Recognition of the Sigma Factor SigE by a Nanobody

A tyrosine stands out on one helix of this site, with arginines on one side of it and a stretch of hydrophobic side chains on the other. It belongs to the target, the ECF RNA polymerase sigma factor SigE from Planctomycetia, and the binder that faces it is a nanobody. The structures and binding effects described here, however plausible, are computed predictions and not measurements.

Target sequence: MSEFPETRDSLLVQVQDPANRDAWEMFARIYRPVIVRIARARGLQHADAQDLSQQVLMAVASAIGDWEKRDDSTRFRHWLSRVTKNAILNALMRRPRDQAVGGSSVDELLREAVDRDGATTELIETELRRELYLRAAEMVKVEFRPDSWQAFELSVAGDLTIEQIAAELGKSVGAIYTARSRIMFRLREVISELGEQDP

Starting nanobody: QVKLQESGGGLVQPGGSLRLSCASSVPIGDGFYMGWYRQAPGKQRELVAGIGTFGTTFYADSVKGRFTISRDDAKNTVFLQMNSLTTEDTAVYYCNAKQFNFLEVESYWGQGTQVTVSS

The predicted pose of the binder on its target:
């Protein structure tokens, strides 16, 4: 008897299953650099930024474990996205030496955060979008021939016109636009799969 | 936050060679498109060579066959090997890193290294 087929739900839905260690590892791989980068920009040393990222991820993992087991993947996905952003915000607003594992410290990271001017929340969202793009680009570029990806990169870099790119690569102008369109579509699809977006 | 440091410039005779290096403060393997530009006195900065994430390369016509760009992502370093130099190659050479977000581009520049080709 074969196992159940692996679902192609978004990453945020997949982490609901505690047996899906690959999903959790990918989630952590996306969010850890975001937390570290913001913490470093806020003046934390590298070791403290890593500790902060671990605290946030542990709090989120604990929250996932406490979630009601309901067949409502849309509600879980939105909840997880919100809880994760709150945990990051709370961690950035607290002093690093308030390090406790489990119990009340985890609960405090998960509580609704207050960001009066919205500046830190916007930073978190901006850095998350940037990280999702980078991860999607890593996954998508192997689906295309090197010259298709080169056409895309040159077209975005801004040093050459489309006609110059076509001439350099020995392609028609239409082929350049086609490569750009196909790569952009795949990037949007993969970002939707990795993030909060509905497919 | 991306810092680029060029090295390897100097004085060289026509027909000689130089190897420029550009060290990055961050991993360039995280999707950076890397390039070399140059600016001669009184002229606008021009693209010399580029290298993408697949290692595919672009060269300006004036340097094709003479210059080779390469990247070592493990060392966060980009190189420009310059052979058969002429006085027309005299310029300040700048390293450039581009980070894409769809159609948006963030560009980072080094301080430049002087290359002088003179007899």
């Amino acid at each position: 008897m074969s196992e159940f087929p692996e679902t192609r739900d978004s990453l945020l839905v997949q982490v609901q299953d505690p047996a899906n260690r690959d999903a959790w590892e990918m989630f952590a791989r996306i969010y850890r650099p975001v937390i570290v980068r913001i913490a470093r920009a806020r003046g934390l040393q590298h070791a403290d930024a890593q500790d902060l990222s671990q605290q946030v991820l542990m709090a989120v993992a604990s929250a996932i474990g406490d979630w009601e087991k309901r067949d409502d993947s849309t509600r879980f996905r939105h909840w997880l996205s919100r809880v994760t952003k709150n945990a990051i915000l709370n961690a950035l607003m607290r002093r690093p030496r308030d390090q406790a594992v489990g119990g009340s410290s985890v609960d405090e990271l998960l509580r609704e955060a207050v960001d009066r001017d919205g500046a830190t929340t916007e930073l978190i969202e901006t850095e998350l979008r940037r990280e999702l793009y980078l991860r999607a680009a890593e996954m998508v570029k192997v689906e295309f021939r090197p010259d298709s990806w080169q056409a895309f990169e040159l077209s975005v870099a801004g040093d050459l016109t489309i006609e110059q790119i076509a001439a350099e690569l020995g392609k028609s102008v239409g082929a350049i636009y086609t490569a750009r369109s196909r790569i952009m579509f795949r990037l949007r699809e993969v970002i939707s799969e990795l993030g909060e977006q509905d497919p | 936050q991306v810092k680029l440091q060029e090295s390897g410039g100097g004085l060289v005779q026509p027909g000689g060679s130089l190897r420029l290096s550009c060290a990055s403060s961050v991993p360039i393997g995280d999707g950076f498109y890397m390039g070399w530009y140059r600016q001669a006195p009184g002229k606008q900065r021009e693209l010399v060579a580029g290298i993408g994430t697949f290692g595919t390369t672009f060269y300006a016509d004036s340097v094709k066959g003479r210059f080779t760009i390469s990247r070592d992502d493990a060392k966060n370093t980009v190189f420009l090997q310059m052979n058969s130099l002429t006085t027309e190659d005299t310029a300040v050479y700048y390293c450039n890193a581009k980070q894409f977000n769809f159609l948006e581009v963030e560009s980072y520049w080094g301080q430049g290294t002087q290359v002088t080709v003179s007899s």

Numbering runs sequentially along each chain and follows no antibody scheme. At the outset, the binder's CDR3 loop covers the target's Tyr133, its CDR2 lies along the helix bearing Trp149 and Glu153, and its framework meets the loop residue Asp159. Each design is made from, and compared with, the best so far, called the working design. Mutated residues are always the binder's, and the partners they touch are the target's.

1. The first design is G31T+K98N+F100V+Y108L. In CDR3, Lys98 forms a salt bridge with Asp159, and Phe100 rests against Tyr133, Glu153, Val156 and Ala157. Gly31 and Tyr108 only graze the target. Think of this set as a large predicted downgrade to binding. No reliable bound structure emerges, perhaps because a charge pair and a broad aromatic contact are removed together.

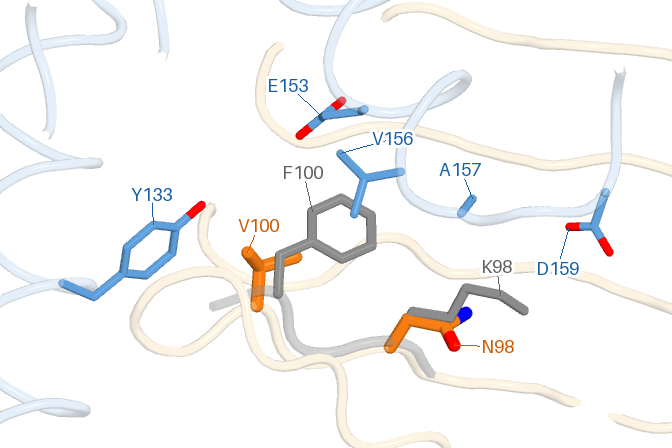
F100V and K98N, laid onto the earlier pose near Tyr133, Val156 and Asp159, with old side chains gray, new ones orange and target residues blue. Only one of the repeated predictions is pictured each time, with dashes for its possible hydrogen bonds; the discussion ignores those that don't recur across predictions.

2. D30Y+Y33R alters CDR1, where Asp30 touches Leu134 and Tyr33 lies against Glu153. With this pair, the modelled binder holds the target far less firmly. Tyr30 reaches Arg37, but Arg33 merely brushes Leu154 and Ala157, nonpolar neighbors that probably suit its charge poorly. The binder's Thr53 also loses a hydrogen bond to Glu153.

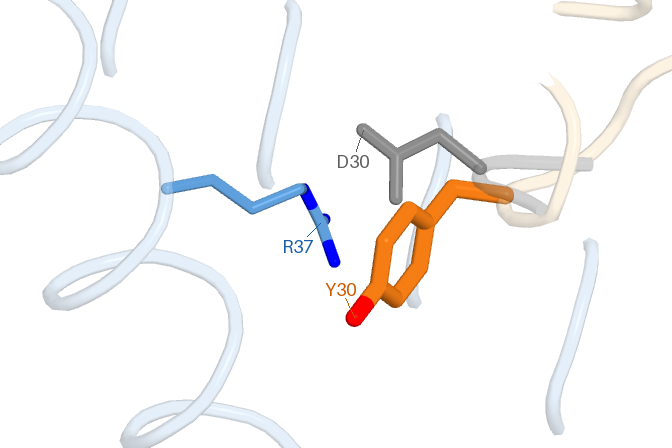
D30Y beside the target's Arg37, with the old binder laid onto the new pose.

3. G31S+F58Y changes a CDR1 glycine that skims Leu134 and a CDR2 phenylalanine set against Leu160 and Glu168. In this model, the pair appears to leave the binder better at binding the target. Ser31 settles onto Leu134, Tyr58 keeps both ring contacts, and the binder's Asp30 and Thr53 gain polar links to Lys141. A snugger CDR1 may be the reason, though either mutation could contribute. This becomes the working design.

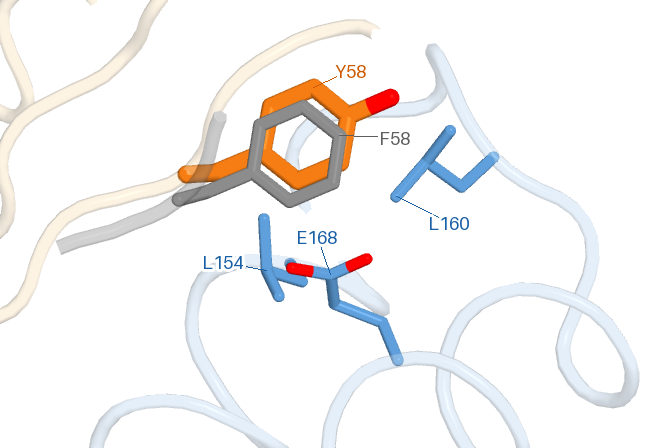
F58Y among the target's Leu154, Leu160 and Glu168.

4. In T57L+F100W+F102I+L103V, Thr57 starts with a backbone hydrogen bond to Gln150 and Phe100 with its seat by Tyr133. Phe102 spans Tyr133, Met184, Leu187, Arg188 and Ile191, while Leu103 touches Arg180 and Met184. By prediction, the binder may well bind less avidly. Leu57 retains the backbone bond, but the pose shifts: Trp100 extends to Met184 and Leu187, Ile102 keeps only Tyr133 and Ile191, and Val103 loses steady contact. The larger ring apparently cannot offset the other changes.

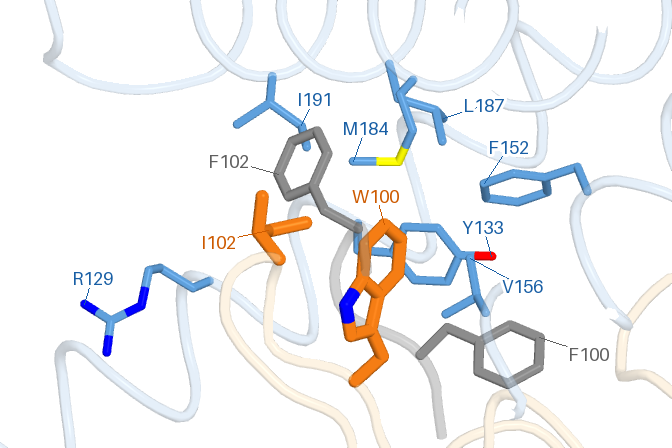
F102I and F100W near the target's Tyr133, Val156, Met184 and Ile191.

5. S31G+N101D removes the serine resting on Leu134 and replaces a CDR3 asparagine that scarcely reaches Tyr133. Think of the pair as a computed downgrade. Asp101 lies against Arg129 and Arg130, forming a salt bridge with the former, but Gly31 loosens from Leu134 and the binder's polar links to Lys141 disappear. Those losses may outweigh the new charge pair.

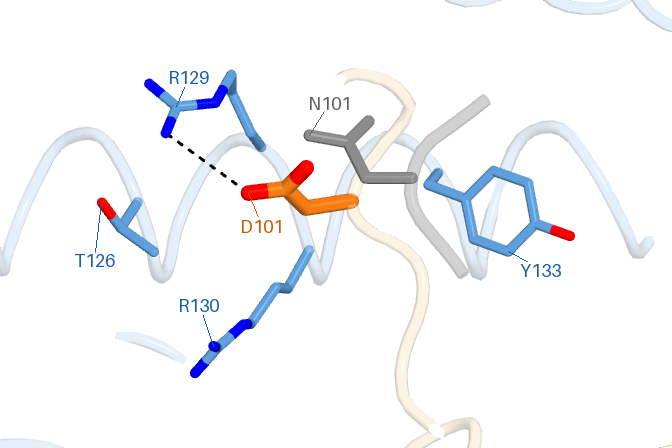
N101D beside the target's Arg129, Arg130 and Tyr133.

6. Next comes D30V+Y58R+N101S+L103E. Asp30 pairs with Lys141 but sits near the like charge of Glu138. Tyr58 covers Leu160 and Glu168, Asn101 grazes Tyr133, and Leu103 touches Arg180 and Met184. With these mutations, the binder is predicted to hold the target less firmly. Arg58 forms a salt bridge with Glu168 and Glu103 with Arg188, while Val30 meets Leu134 and Ser101 meets Arg129. The pose shifts, however, and the binder's Tyr33 and Leu47 lose contacts. Exposed salt bridges compete with water and may repay little of that cost.

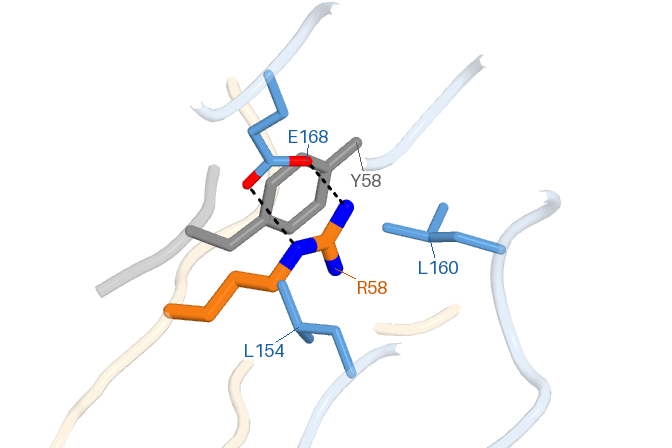
Y58R among the target's Leu154, Leu160 and Glu168.

7. F54M+F100R replaces the CDR2 ring lying on Lys141, Pro146 and Trp149, along with the CDR3 ring between Tyr133 and Val156. In this model, the binder appears much worse at binding. Met54 keeps the same partners, whereas Arg100 lies among Tyr133, Val156 and Met184. Placing a charge in such nonpolar surroundings is a likely penalty, although the methionine may share the blame.

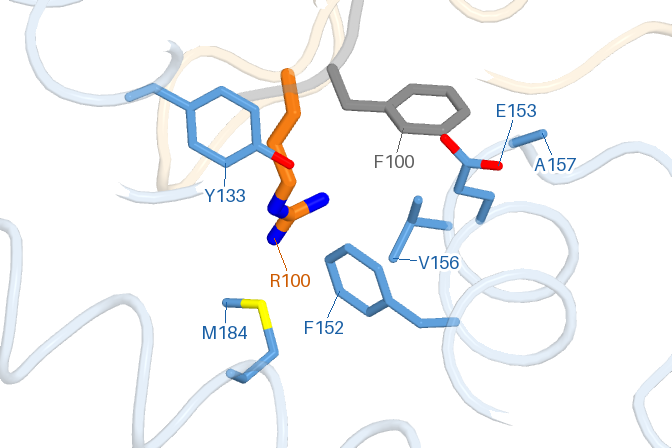
F100R near the target's Tyr133, Val156 and Met184.

8. Y33F+N101D+F102G+L103F changes Tyr33, which lies on Glu153, and a run of CDR3: the lightly engaged Asn101, Phe102 with its broad contact from Tyr133 to Ile191, and Leu103 by Arg180 and Met184. The predictions suggest that the binder may well bind more avidly. In a shifted pose, Phe33 rests on Leu154 and Ala157, Asp101 forms a salt bridge with Arg129, the backbone of Gly102 hydrogen bonds to Arg188, and Phe103 lies against that same arginine. Glycine may let the loop refit between the arginines, but no mutation can be credited alone. All four pass into the working design.

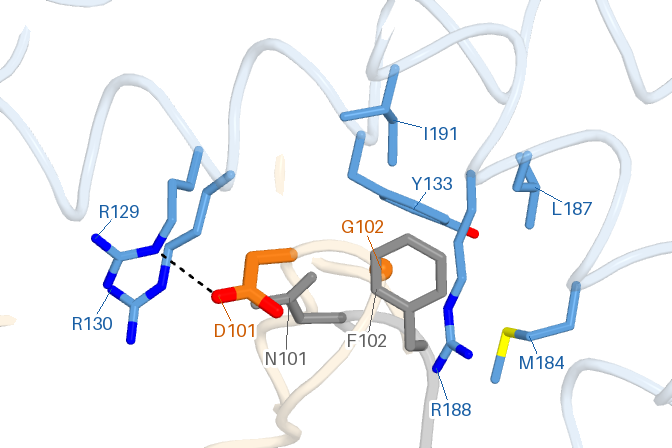
F102G and N101D near the target's Arg129, Arg130, Tyr133 and Arg188.

9. S31G+T56S trims Ser31, now without a steady partner, and Thr56, which touches Gln150 from CDR2. Think of this as a downgrade to predicted binding. Ser56 only brushes Glu153, and the binder loses the contact of Phe32 with Tyr133 and a salt bridge from Asp30 to Arg37. Gly31 itself stays clear of the target, so any harm from it is probably indirect, through a more flexible CDR1.

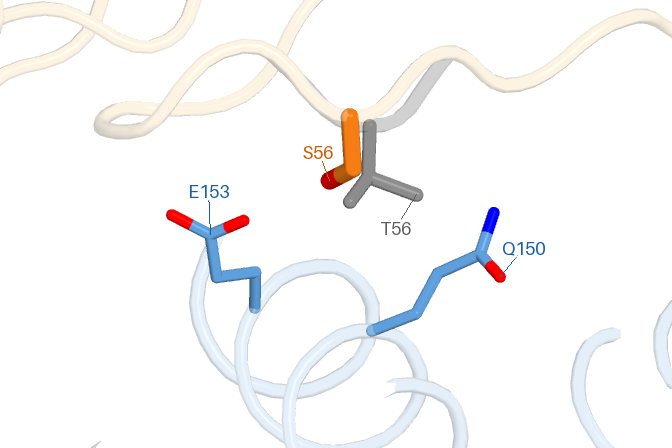
T56S near the target's Gln150 and Glu153.

10. D30R+T56S pairs the same trimming beside Gln150 with a charge reversal. Asp30 touches Leu134 and pairs with Arg37, but lies close to the acidic Glu131. With these mutations, the modelled binder holds the target more firmly. Arg30 keeps the Leu134 contact, Ser56 stays on Gln150, and the binder's Pro27 comes to rest against Arg37 and Arg40. Relief of repulsion and a resettled CDR1 are plausible reasons. Both mutations are carried forward, and since T56S has appeared in a loss and a gain, its own effect is unclear.

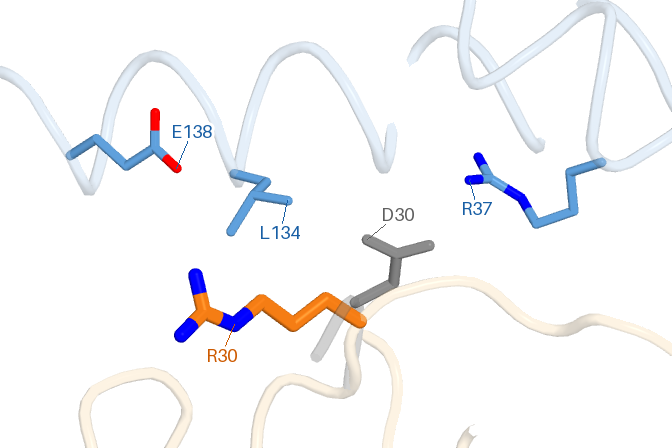
D30R near the target's Arg37, Leu134 and Glu138.

11. G52D+T57N alters CDR2, where Gly52 skims Glu153 and the backbone of Thr57 bonds to Gln150. In this model, the pair appears to leave the binder worse at binding. Asn57 preserves the backbone bond, but Asp52 presses a negative charge against Glu153. That repulsion may explain why the binder's Phe33, Leu47 and Ser56 each lose a contact.

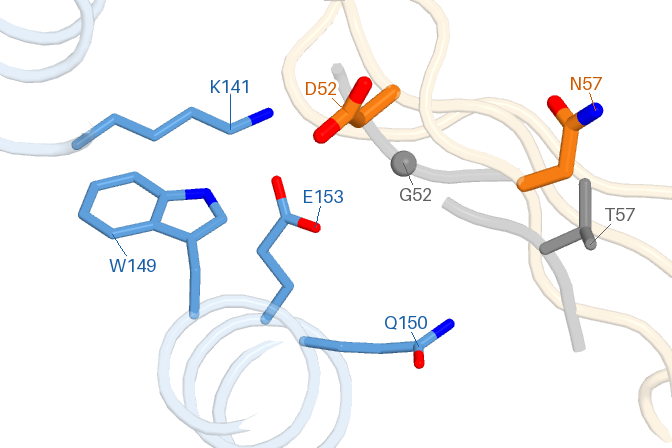
G52D and T57N near the target's Gln150 and Glu153.

12. Y58N+F103M removes the ring covering Leu154, Leu160 and Glu168 and the ring lying on Arg188. On prediction, the binder may well bind about as avidly as before. Asn58 only skims the old patch, Met103 finds no steady partner, and the binder's Gly102 loses its bond to Arg188, while its Val105 regains Val156. The contacts do not explain why so little changes overall. The working design stands.

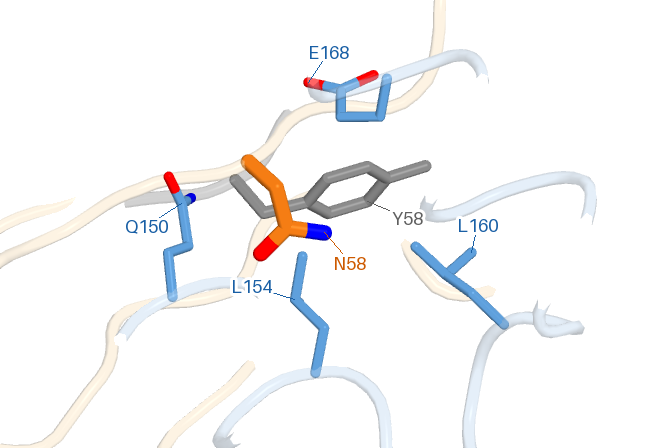
Y58N near the target's Leu154, Leu160 and Glu168.

13. G102L+F103W enlarges both residues that engage Arg188, Gly102 through its backbone and Phe103 through its ring. Think of the pair as a predicted step down in binding. Leu102 occupies the patch that Phe102 once covered, including Tyr133, Met184 and Ile191, and Trp103 turns to Arg129. Filling that patch seems not to compensate for rearranging the loop tip.

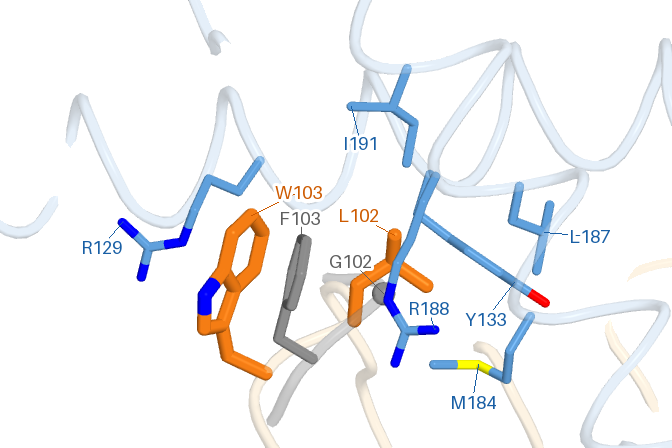
G102L and F103W near the target's Arg129, Tyr133, Met184 and Arg188.

14. R30D+D101N+F103A+E106I changes Arg30 on Leu134, Phe103 on Arg188, and the acids Asp101 and Glu106, which form salt bridges with Arg129 and Arg130 respectively. With this set, the binder is computed to hold the target far less firmly. Asp30 pairs with Arg37 again, but Asn101 merely touches Arg129, and neither Ala103 nor Ile106 keeps a steady contact. Leaving the adjacent arginines without their acidic partners probably accounts for much of the loss.

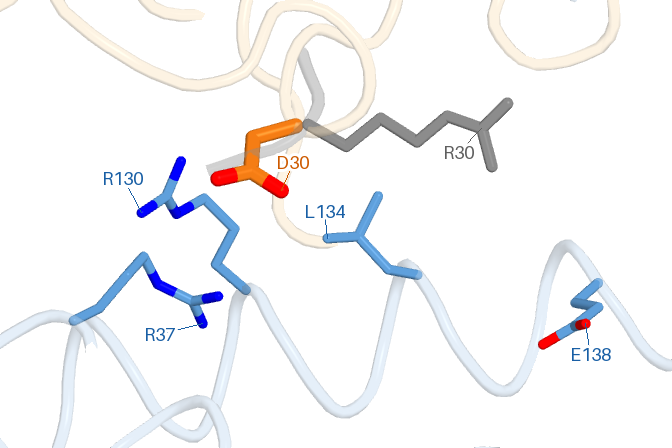
R30D near the target's Arg37, Leu134 and Glu138.

15. F32W+F54Y enlarges two rings. Phe32 of CDR1 nestles among Tyr133, Phe152, Glu153, Val156 and Ala157, and Phe54 now lies on Ala137, Glu138, Lys141 and Trp149. In this model, the binder appears far worse at binding. Trp32 hydrogen bonds to Tyr133 and Tyr54 to the backbone of Leu134, yet they lose touch with Phe152 and Trp149 respectively. Close hydrophobic fit seems to be worth more here than added hydrogen bonds.

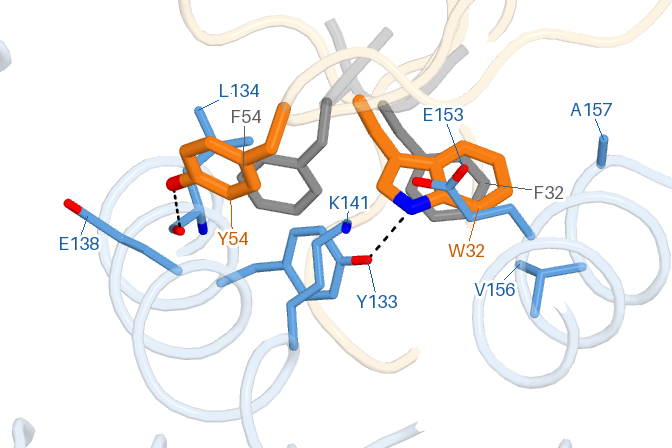
F32W and F54Y near the target's Tyr133, Leu134, Lys141 and Val156.

16. P27V+F54N replaces the CDR1 proline resting on Arg37 and Arg40, together with Phe54 in its seat between Ala137 and Trp149. By the model's account, the binder may well bind less avidly. Val27 has no steady partner, and Asn54 keeps Trp149 and bonds to the backbone of Pro146 but leaves Ala137, Glu138 and Lys141. The reduced packing at both positions is the likely cost.

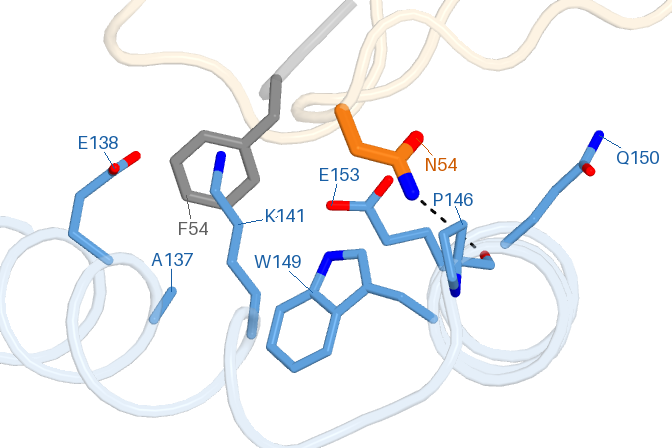
F54N near the target's Lys141, Pro146 and Trp149.

17. F54Y+K98E adds a hydroxyl to the ring beside Trp149 and reverses the charge of Lys98, which touches Ala157 and pairs with Asp159. Think of this as a large downgrade in predicted binding. No dependable pose is found. Glu98 would probably repel Asp159, but Tyr54 also figures in the large loss of design 15, so both are suspect.

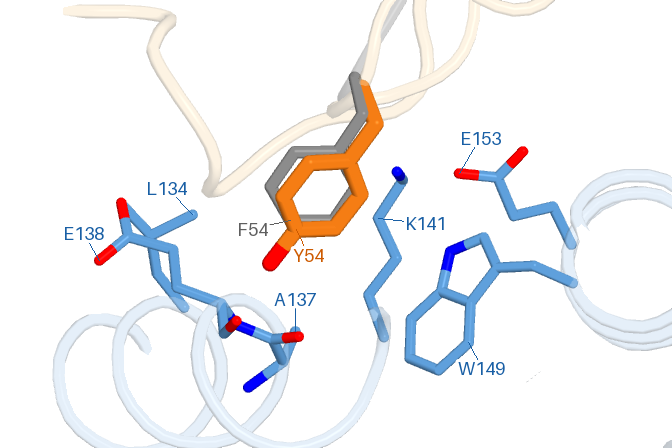
F54Y laid onto the earlier pose, near the target's Ala137, Lys141 and Trp149.

The best overall is design 10, which carries D30R+G31S+Y33F+T56S+F58Y+N101D+F102G+L103F. It is predicted to bind far better than the starting nanobody, and its interface is modelled with confidence.

Final nanobody: QVKLQESGGGLVQPGGSLRLSCASSVPIGRSFFMGWYRQAPGKQRELVAGIGTFGSTYYADSVKGRFTISRDDAKNTVFLQMNSLTTEDTAVYYCNAKQFDGFEVESYWGQGTQVTVSS

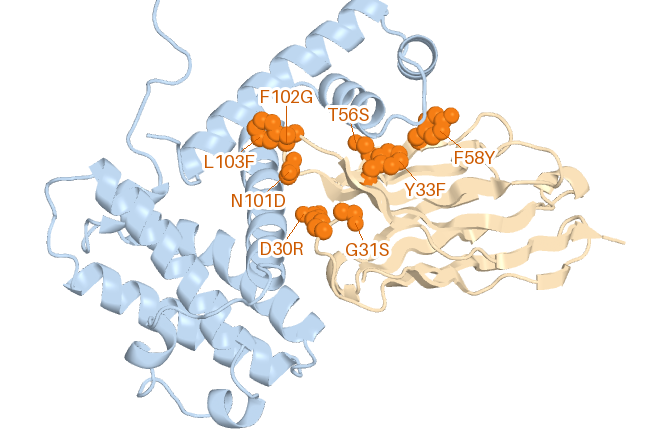
The whole final complex, with the target pale blue, the binder pale orange and side chains that differ from the start shown as orange spheres.

Because mutations come in groups, the preferences of this target are inferred from patterns across designs. The predictions favor a core of phenylalanines: binder positions 32 and 100 against the target's Tyr133 and Val156, position 33 on Leu154 and Ala157, and position 54 between Ala137 and Trp149. Around this core they favor matched charges, with the binder's Lys98 facing Asp159 and its Asp101 and Glu106 facing Arg129 and Arg130. In the framework, the binder's Tyr37 hydrogen bonds to Asp159 and its Lys64 pairs with Glu168.

At the edges, the predictions favor proline at binder position 27, arginine at 30, serine at 31 and a flexible glycine at 102, while the rings at 58 and 103 appear more dispensable. They disfavor charge in the hydrophobic core, acids beside the target's Glu153 or Asp159, and replacement of the core phenylalanines, even when the substitute offers more bulk or a new hydrogen bond.